Researcher: A tryptophan on a loop is the landmark of this site on the Fe(2+)-requiring acireductone dioxygenase from ticks (Ixodoidea).

The target's sequence is: MPENKLMAWYVNEPGKVMDAQGIQQIIGGSALFYEAPSAEDGAAMLDRIRREKTIRFEDRLYISPRRDDYASTTEMIGREHKHPDEEVRYFEQGTGYLDVRDPADRWLRLQVGPGHLVVLPAHTYHRFSPASLQEDIVVHRLFEDVDAWTADFRGDS

The starting minibinder, 88 residues long, is: MSDEYMKYDFSLDDDDDDDSDFFIEPSFYYKKGKNKEAAEELLEEMREEVKEAREEAEENGIDDLDLLEDIQKIILKYLKKIKKALGL

Structure prediction before any mutation:
């Protein structure tokens, strides 16, 4: 657990680190930032979320440096975007940076890894990047409806 | 009438393990007893359309990011059809 903590910092202030409670106080609303103590606890939390949020659509992202489209994939997931509904992300494998806009439109960088669960409120701008170019990343995303799956990229007007 | 929801497990990759079409693998939860044959047919149509998009991109020199965006649009189109076929 200590080496796999859910922590964050503002991109412009990397020395000021905060934990899940600090992140929650900043982002607020329906957001959830949870650090599962075990794979069993992570699975149980996902099952609870599936029931409580009426999840009907999921996907699984497999992001690997060994894929031919890795450069384009990482460029795509690194584009700032939002969804019209809540998005649940559960990180199964690998380490990444989930950057989230706070209410003042500043980048808050979350270091996410195995066992971390994040609920992003609707219309929260974010972007994602791998922390290592040598590591496979597996992320599960849960949505109430497939209509929320499409990314609304910032600046596409 | 069943109260249970079933997970429709499908992958954009087929059983060959050699053919990975996209980095995203979707799943649906649908009510038990719905006609999943229609969803399976739509999945095959989606795979064919993705294959065609990749071939067209290679022939016409389409930028890799633009191709991934096109594939994502194709996937969304079929996911909406599958949602309807499964009664969601």
């Amino acid at each position: 657990m200590p080496e796999n903590k859910l922590m964050a910092w503002y991109v412009n202030e990397p020395g000021k680190v905060m934990d899940a409670q600090g992140i929650q106080q900043i982002i607020g609303g329906s957001a959830l930032f949870y650090e599962a103590p075990s794979a069993e606890d992570g699975a149980a939390m996902l099952d609870r979320i599936r029931r409580e949020k009426t999840i009907r659509f999921e996907d699984r992202l497999y992001i690997s440096p060994r894929r031919d489209d890795y450069a384009s994939t990482t460029e795509m997931i690194g584009r700032e975007h939002k969804h019209p509904d809540e998005e649940v992300r559960y990180f199964e494998q690998g380490t990444g940076y989930l950057d989230v806009r706070d209410p003042a439109d500043r980048w808050l960088r979350l270091q996410v890894g195995p066992g971390h669960l994040v609920v992003l409120p609707a219309h929260t701008y974010h972007r994602f990047s791998p922390a290592s170019l040598q590591e496979d990343i597996v992320v599960h995303r849960l949505f109430e409806d497939v209509d929320a799956w499409t990314a609304d990229f910032r600046g596409d007007s | 009438m069943s109260d249970e929801y079933m997970k429709y497990d499908f992958s954009l990759d087929d059983d060959d393990d050699d053919d990975s079409d996209f980095f995203i693998e979707p799943s649906f939860y649908y009510k038990k007893g719905k006609n999943k044959e229609a969803a399976e047919e739509l999945l095959e149509e989606m795979r064919e359309e993705v294959k065609e998009a990749r071939e067209e991109a290679e022939e016409n020199g389409i930028d890799d990011l633009d191709l991934l965006e096109d594939i994502q649009k194709i996937i969304l189109k079929y996911l909406k059809k599958i949602k309807k076929a499964l009664g969601l």

How do they meet?

Modeller: The structures, and every verdict on binding, come from computation rather than measurement. The binder's second strand and the loop before it pair with the target's backbone from Arg56 to Tyr62. Its second helix lies across target Met76 and that tryptophan, Trp149.

Researcher: With the start as the running best, what does F23V+F28G+Y29S do to the binder?

Modeller: It brings a large predicted loss. In the start, binder Phe23 fills a pocket lined by target Leu61, Thr73, Met76 and Ile77. Binder Phe28 rests on target Phe57 and Val146, while binder Tyr29 hydrogen-bonds to target Arg50 and Glu58. Removing these rings plausibly costs packing, but the variant cannot be placed reliably, and no single swap can be blamed.

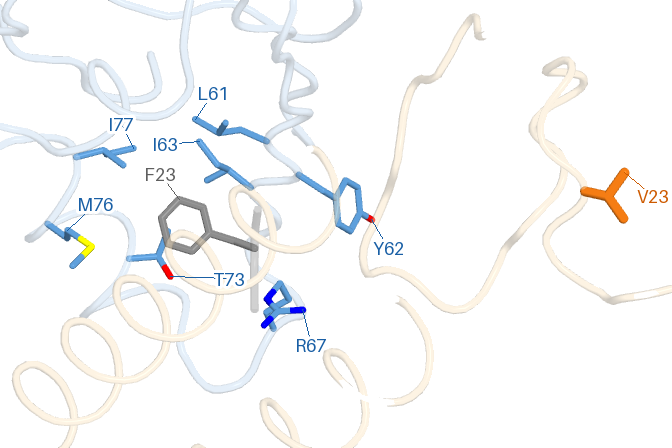
F23V laid onto the earlier pose near target Leu61, Met76 and Ile77, with the old side chain gray, the new one orange and target residues blue. Only one of the repeated predictions is pictured each time, with dashes for its possible hydrogen bonds; some don't hold up in repeat predictions, and the text doesn't count them.

Researcher: What about F28V+Y29E+E69Y?

Modeller: It ranks far worse, with no dependable docking. Binder Glu29 might be repelled by target Glu58, and Val28 offers less surface than phenylalanine. On the second helix, Tyr69 cannot keep Glu69's salt bridge to target Arg79.

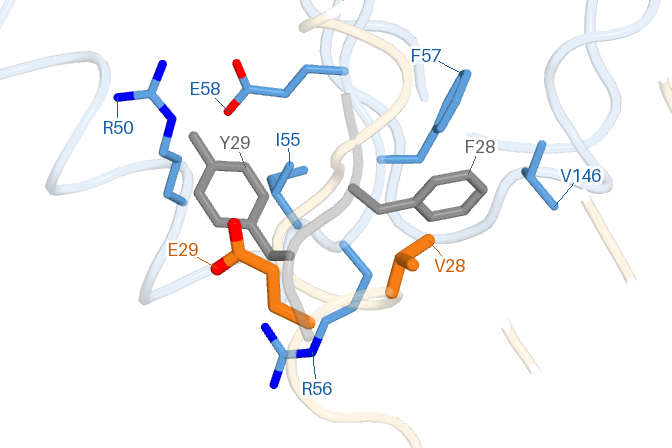
F28V+Y29E laid onto the earlier pose, with target Arg56, Phe57, Glu58 and Val146.

Researcher: And F28I+Y29P+K83N?

Modeller: This is predicted to destabilize the complex greatly, leaving its geometry unresolved. Proline lacks a backbone NH, so it may disrupt the pairing of binder position 29 with target Arg56. Neutral asparagine also cannot replace binder Lys83's salt bridges to target Asp145 and Asp147.

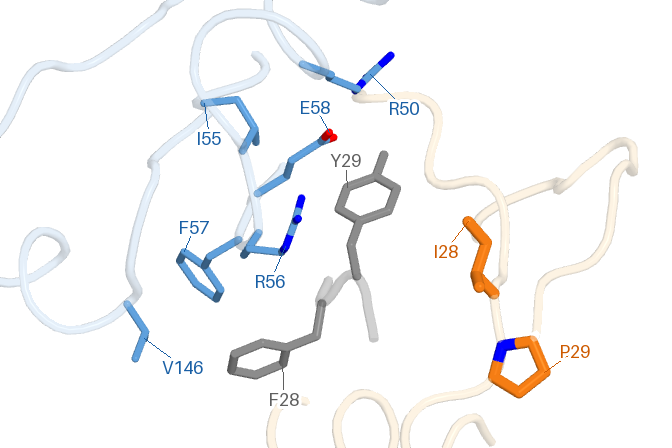
F28I+Y29P superposed on the earlier pose beside target Arg56, Phe57 and Val146.

Researcher: How does F23N+S27A+E69M fare?

Modeller: It is predicted to bind far more weakly. The binder trades its pocket ring for a polar amide and gives up the charge facing target Arg79, while position 27 lies where its backbone pairs with target Glu58. Without a credible placement, these effects cannot be separated.

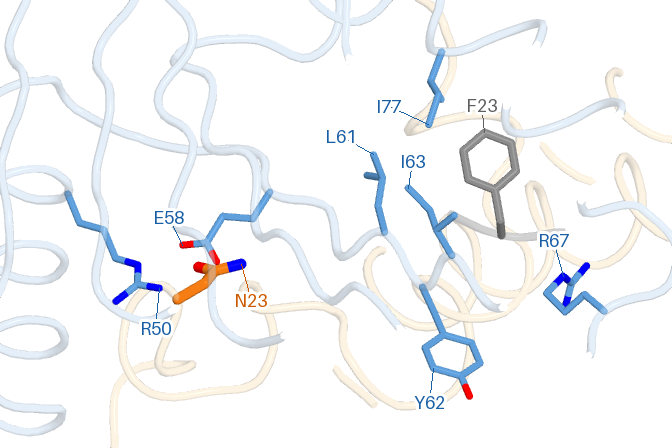
F23N laid onto the earlier pose, with target Leu61, Tyr62, Ile63 and Ile77.

Researcher: What happens with E25D+S27T+Q72I?

Modeller: Another large predicted loss, with no settled binding mode. Aspartate may be too short to preserve binder Glu25's salt bridge to target Arg60, and branched isoleucine may fit target Trp149 less well than binder Gln72. Both explanations are conjecture.

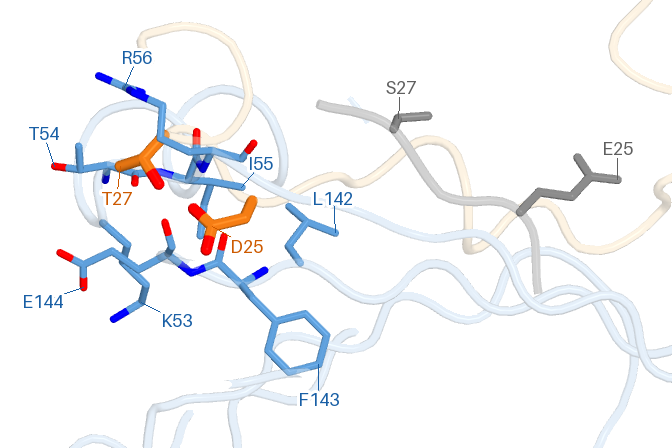
E25D+S27T overlaid on the earlier pose, with target Ile55, Arg56, Leu142 and Phe143.

Researcher: What does F22L do alone, in the binder's loop?

Modeller: It ranks worse. Either side chain only grazes target Arg67, so direct contacts explain little. However, binder Phe23 loses its packing against target Met76 and Ile77, and binder Glu69 leaves Met76, suggesting that position 22 influences how the loop sits.

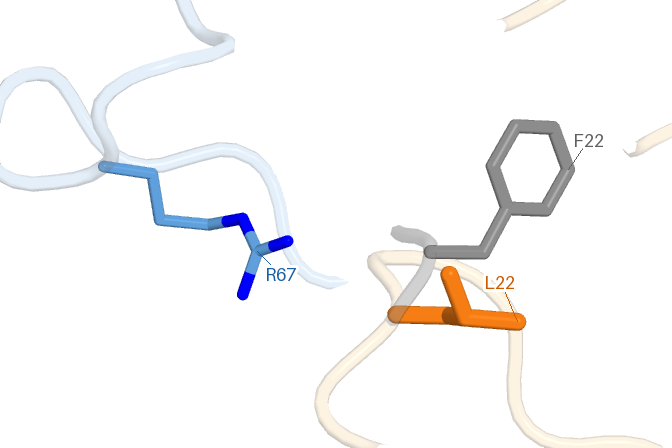
F22L beside target Arg67.

Researcher: And next door, F23A?

Modeller: Predicted binding is about unchanged, so the start remains the running best. Binder Ala23 keeps the backbone hydrogen bond to target Tyr62 but loses the ring's pocket contacts. Elsewhere, binder Gln72 leaves target Trp149, and binder Arg54 no longer crowds the like-charged target Arg67. That relief may compensate, but the ring seems more dispensable than its contacts suggest.

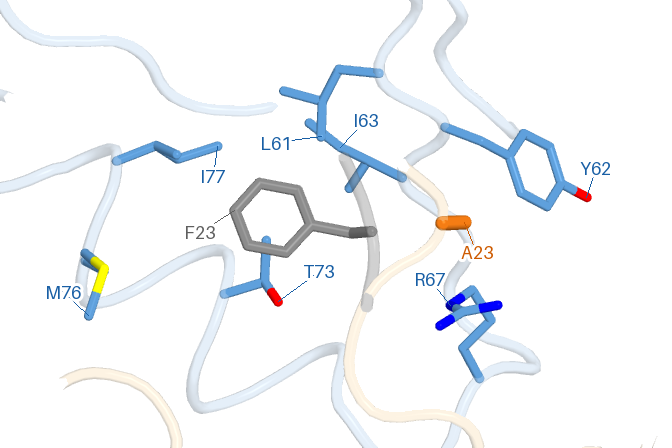
F23A among target Leu61, Tyr62, Thr73, Met76 and Ile77.

Researcher: What about Y5W+E69I+L79F?

Modeller: It gives a predicted gain and becomes the running best. On the binder's first strand, Trp5 still lies against target Arg56, without tyrosine's hydrogen bond. Binder Ile69 loses the salt bridge and only brushes target Met76 and Arg79. Binder Phe79 meets target Phe57, Val146 and Trp149, as leucine did, and a larger ring may fill that aromatic patch better. The close approach of binder Arg54 to target Arg67 also disappears. No swap can be credited alone.

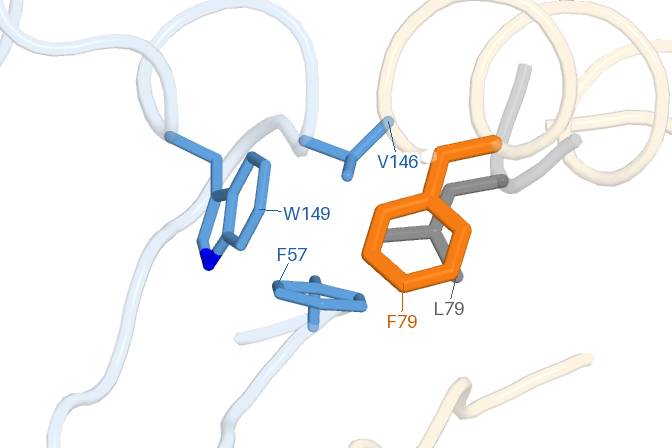
L79F with target Phe57, Val146 and Trp149.

Researcher: From there, what does I24Q+E25Y+F79H do?

Modeller: It ranks far worse, and its position on the target is uncertain. Binder Ile24, which contacts target Asp59, Leu61 and Trp149, turns polar, as does binder Phe79. Both swaps probably weaken hydrophobic packing, while Tyr25 removes the charge that pairs with target Arg60.

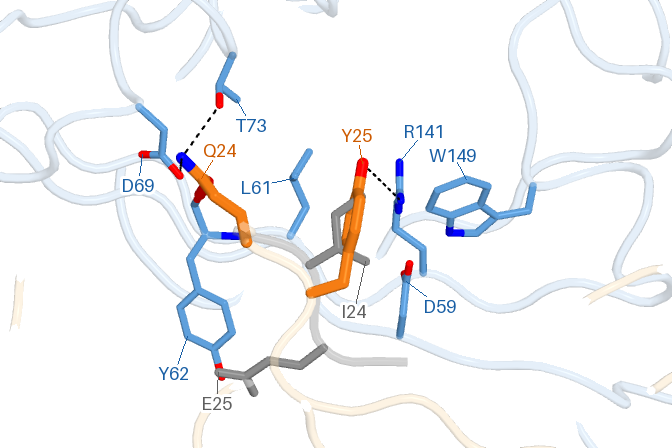
I24Q+E25Y with target Asp59, Leu61, Tyr62 and Trp149.

Researcher: And L65K, on the second helix?

Modeller: The swap is predicted to destabilize the complex severely. Binder Leu65 touches target Glu75 and Met76, whereas lysine forms a salt bridge with Glu75 and lets go of Met76. Binder Lys7 also pairs with target Glu58, though near the positive target Arg50. The new ion pairs apparently cannot repay the lost cover on methionine.

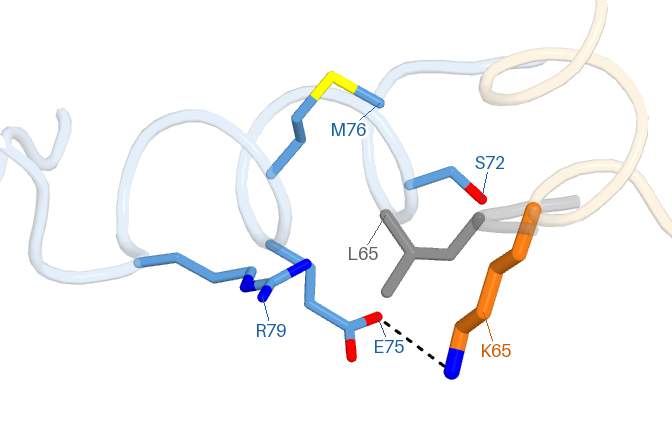
L65K with target Ser72, Glu75, Met76 and Arg79.

Researcher: How does S27A behave by itself?

Modeller: This variant is predicted to bind more tightly and is carried forward as the running best. Like serine, binder Ala27 pairs with target Glu58 through its backbone. The new packing appears elsewhere, between binder Glu25 and target Arg60 and between binder Lys80 and target Asp147, so the benefit looks indirect. The earlier loss with F23N+S27A+E69M shows how a combination can hide a useful swap.

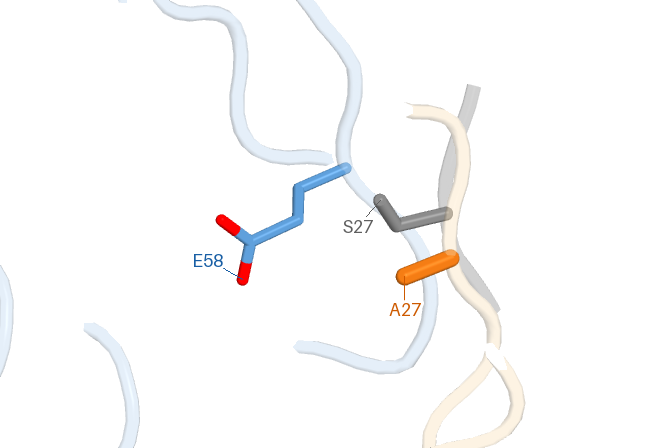
S27A beside target Glu58.

Researcher: What about L68Q, back on the helix?

Modeller: That is a predicted loss. Binder Leu68 sits against target Thr73 and Met76. Glutamine keeps the Met76 contact and hydrogen-bonds to target Ser72 and Thr73, while binder Glu25 loses its packing with target Arg60. The new bonds may not cover the cost of stripping water from an amide.

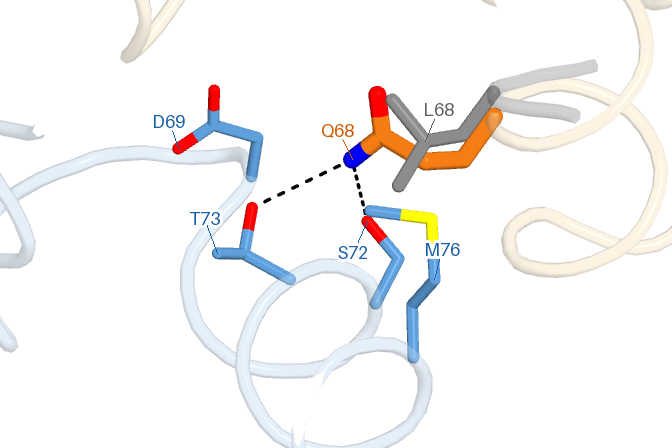
L68Q with target Ser72, Thr73 and Met76.

Researcher: And in combination, as M6V+K7R+L68Q?

Modeller: It ranks about level with the running best, which stays in place. Binder Gln68 makes the same hydrogen bonds, and position 6 has no lasting target contact with either side chain. Unlike the unengaged lysine, binder Arg7 lies against target Glu58 and forms a salt bridge, despite the nearby target Arg50. That may offset the glutamine, although K7R is not isolated.

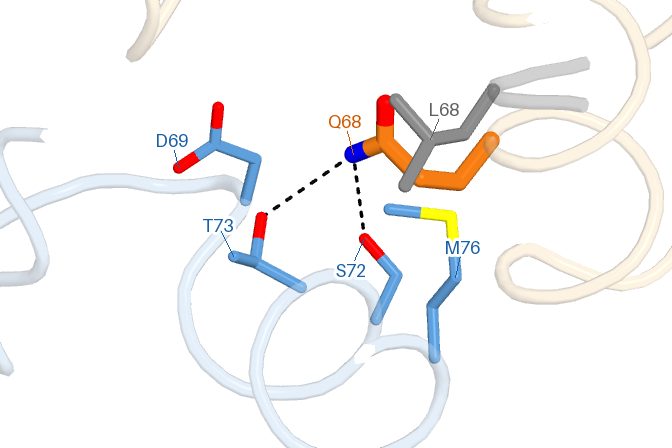
L68Q with target Asp69, Ser72, Thr73 and Met76.

Researcher: What does D21E do in the loop?

Modeller: The variant is predicted to bind more weakly. Binder Asp21 skims target Tyr62 and Arg67, while glutamate skims target Arg67 and Asp69. Packing also disappears between binder Glu25 and target Arg60, and between binder Leu88 and target Arg56. Approaching another acid may hurt, but such faint contacts give no firm explanation.

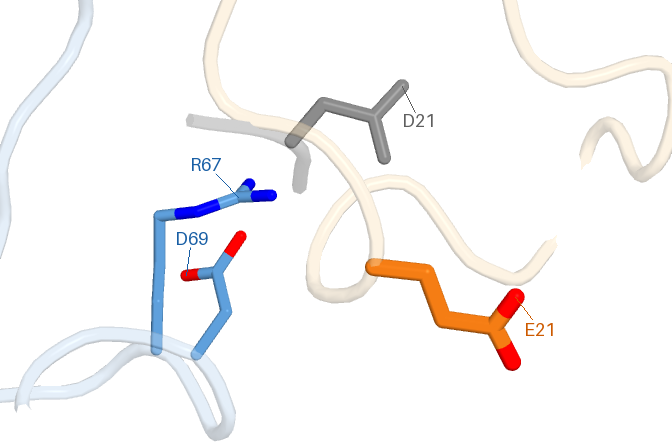
D21E near target Arg67 and Asp69, with the old binder laid onto the new pose.

Researcher: How about F22Q+F28H+L68V?

Modeller: The predicted loss is large, and no trustworthy arrangement emerges. In the running best's model, the loop sits shifted by a residue: binder Phe22 occupies the pocket of target Leu61, Ile63, Thr73, Met76 and Ile77. Glutamine probably suits that greasy hollow poorly, but binder His28 is also more polar and Val68 shorter, so the blame may be shared.

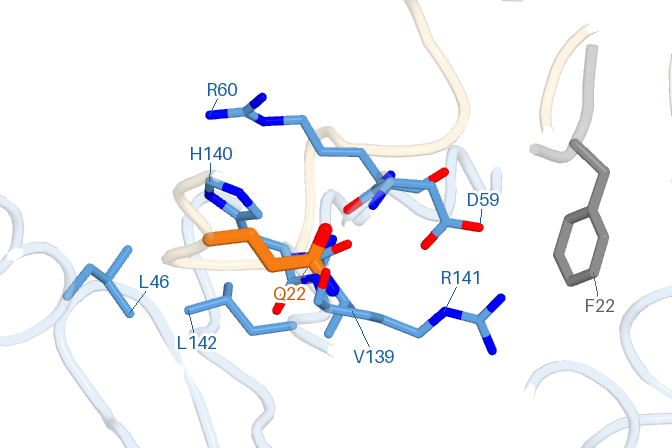
F22Q laid onto the earlier pose, with target Asp59, Arg60 and Arg141.

Researcher: And D21E+F22Y+I75M?

Modeller: It ranks worse. Binder Tyr22 loses the pocket and the backbone bond to target Tyr62, only glancing off target Arg67 and Met76. Binder Met75 contacts target Trp149, as isoleucine does. Burying a hydroxyl may be unfavorable, but D21E ranks worse alone, so tyrosine's share is unclear.

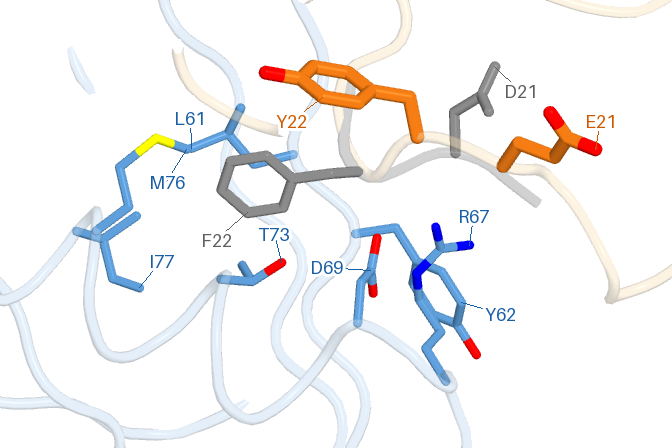
D21E+F22Y with target Leu61, Tyr62, Arg67, Asp69 and Met76.

Researcher: Which design is best overall?

Modeller: The one carrying Y5W+S27A+E69I+L79F, which ranks far better than the start and has a confidently predicted interface.

Its sequence is: MSDEWMKYDFSLDDDDDDDSDFFIEPAFYYKKGKNKEAAEELLEEMREEVKEAREEAEENGIDDLDLLIDIQKIILKYFKKIKKALGL

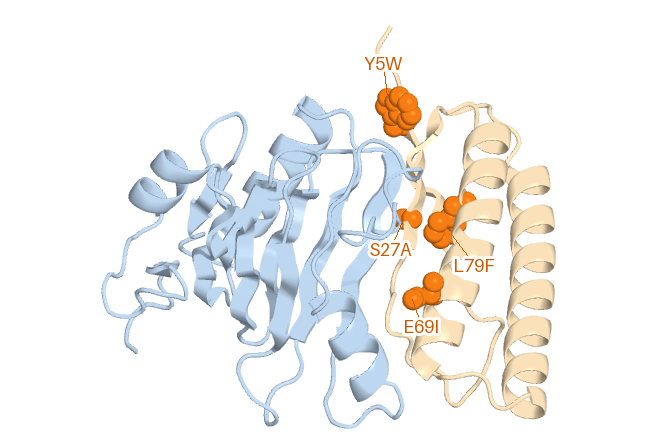
The whole final complex, with the target pale blue, the binder pale orange and side chains that differ from the start as orange spheres.

Researcher: What does this target want from a binder?

Modeller: The predictions favor backbone pairing along target Arg56 to Tyr62, flanked by hydrophobic packing. On the binder's strand, that means a small Ala27 and probably aromatic Phe28 and Tyr29, though those rings change only in combinations. In its loop, phenylalanine is favored at 22 for the pocket around target Leu61, while the ring at 23 appears dispensable in the starting design.

On the binder's helix, the predictions favor leucines at 65 and 68 over target Met76, with nonpolar Ile75, Leu76 and Phe79 around target Trp149. The best design also keeps complementary charges, with binder Glu25 facing target Arg60 and binder Lys83 facing target Asp145 and Asp147. The models argue against lengthening binder Asp21 and, less directly, against glycine or proline in the paired strand. They also disfavor polar replacements for the helix leucines beside target Met76, even when these add a hydrogen bond or a salt bridge.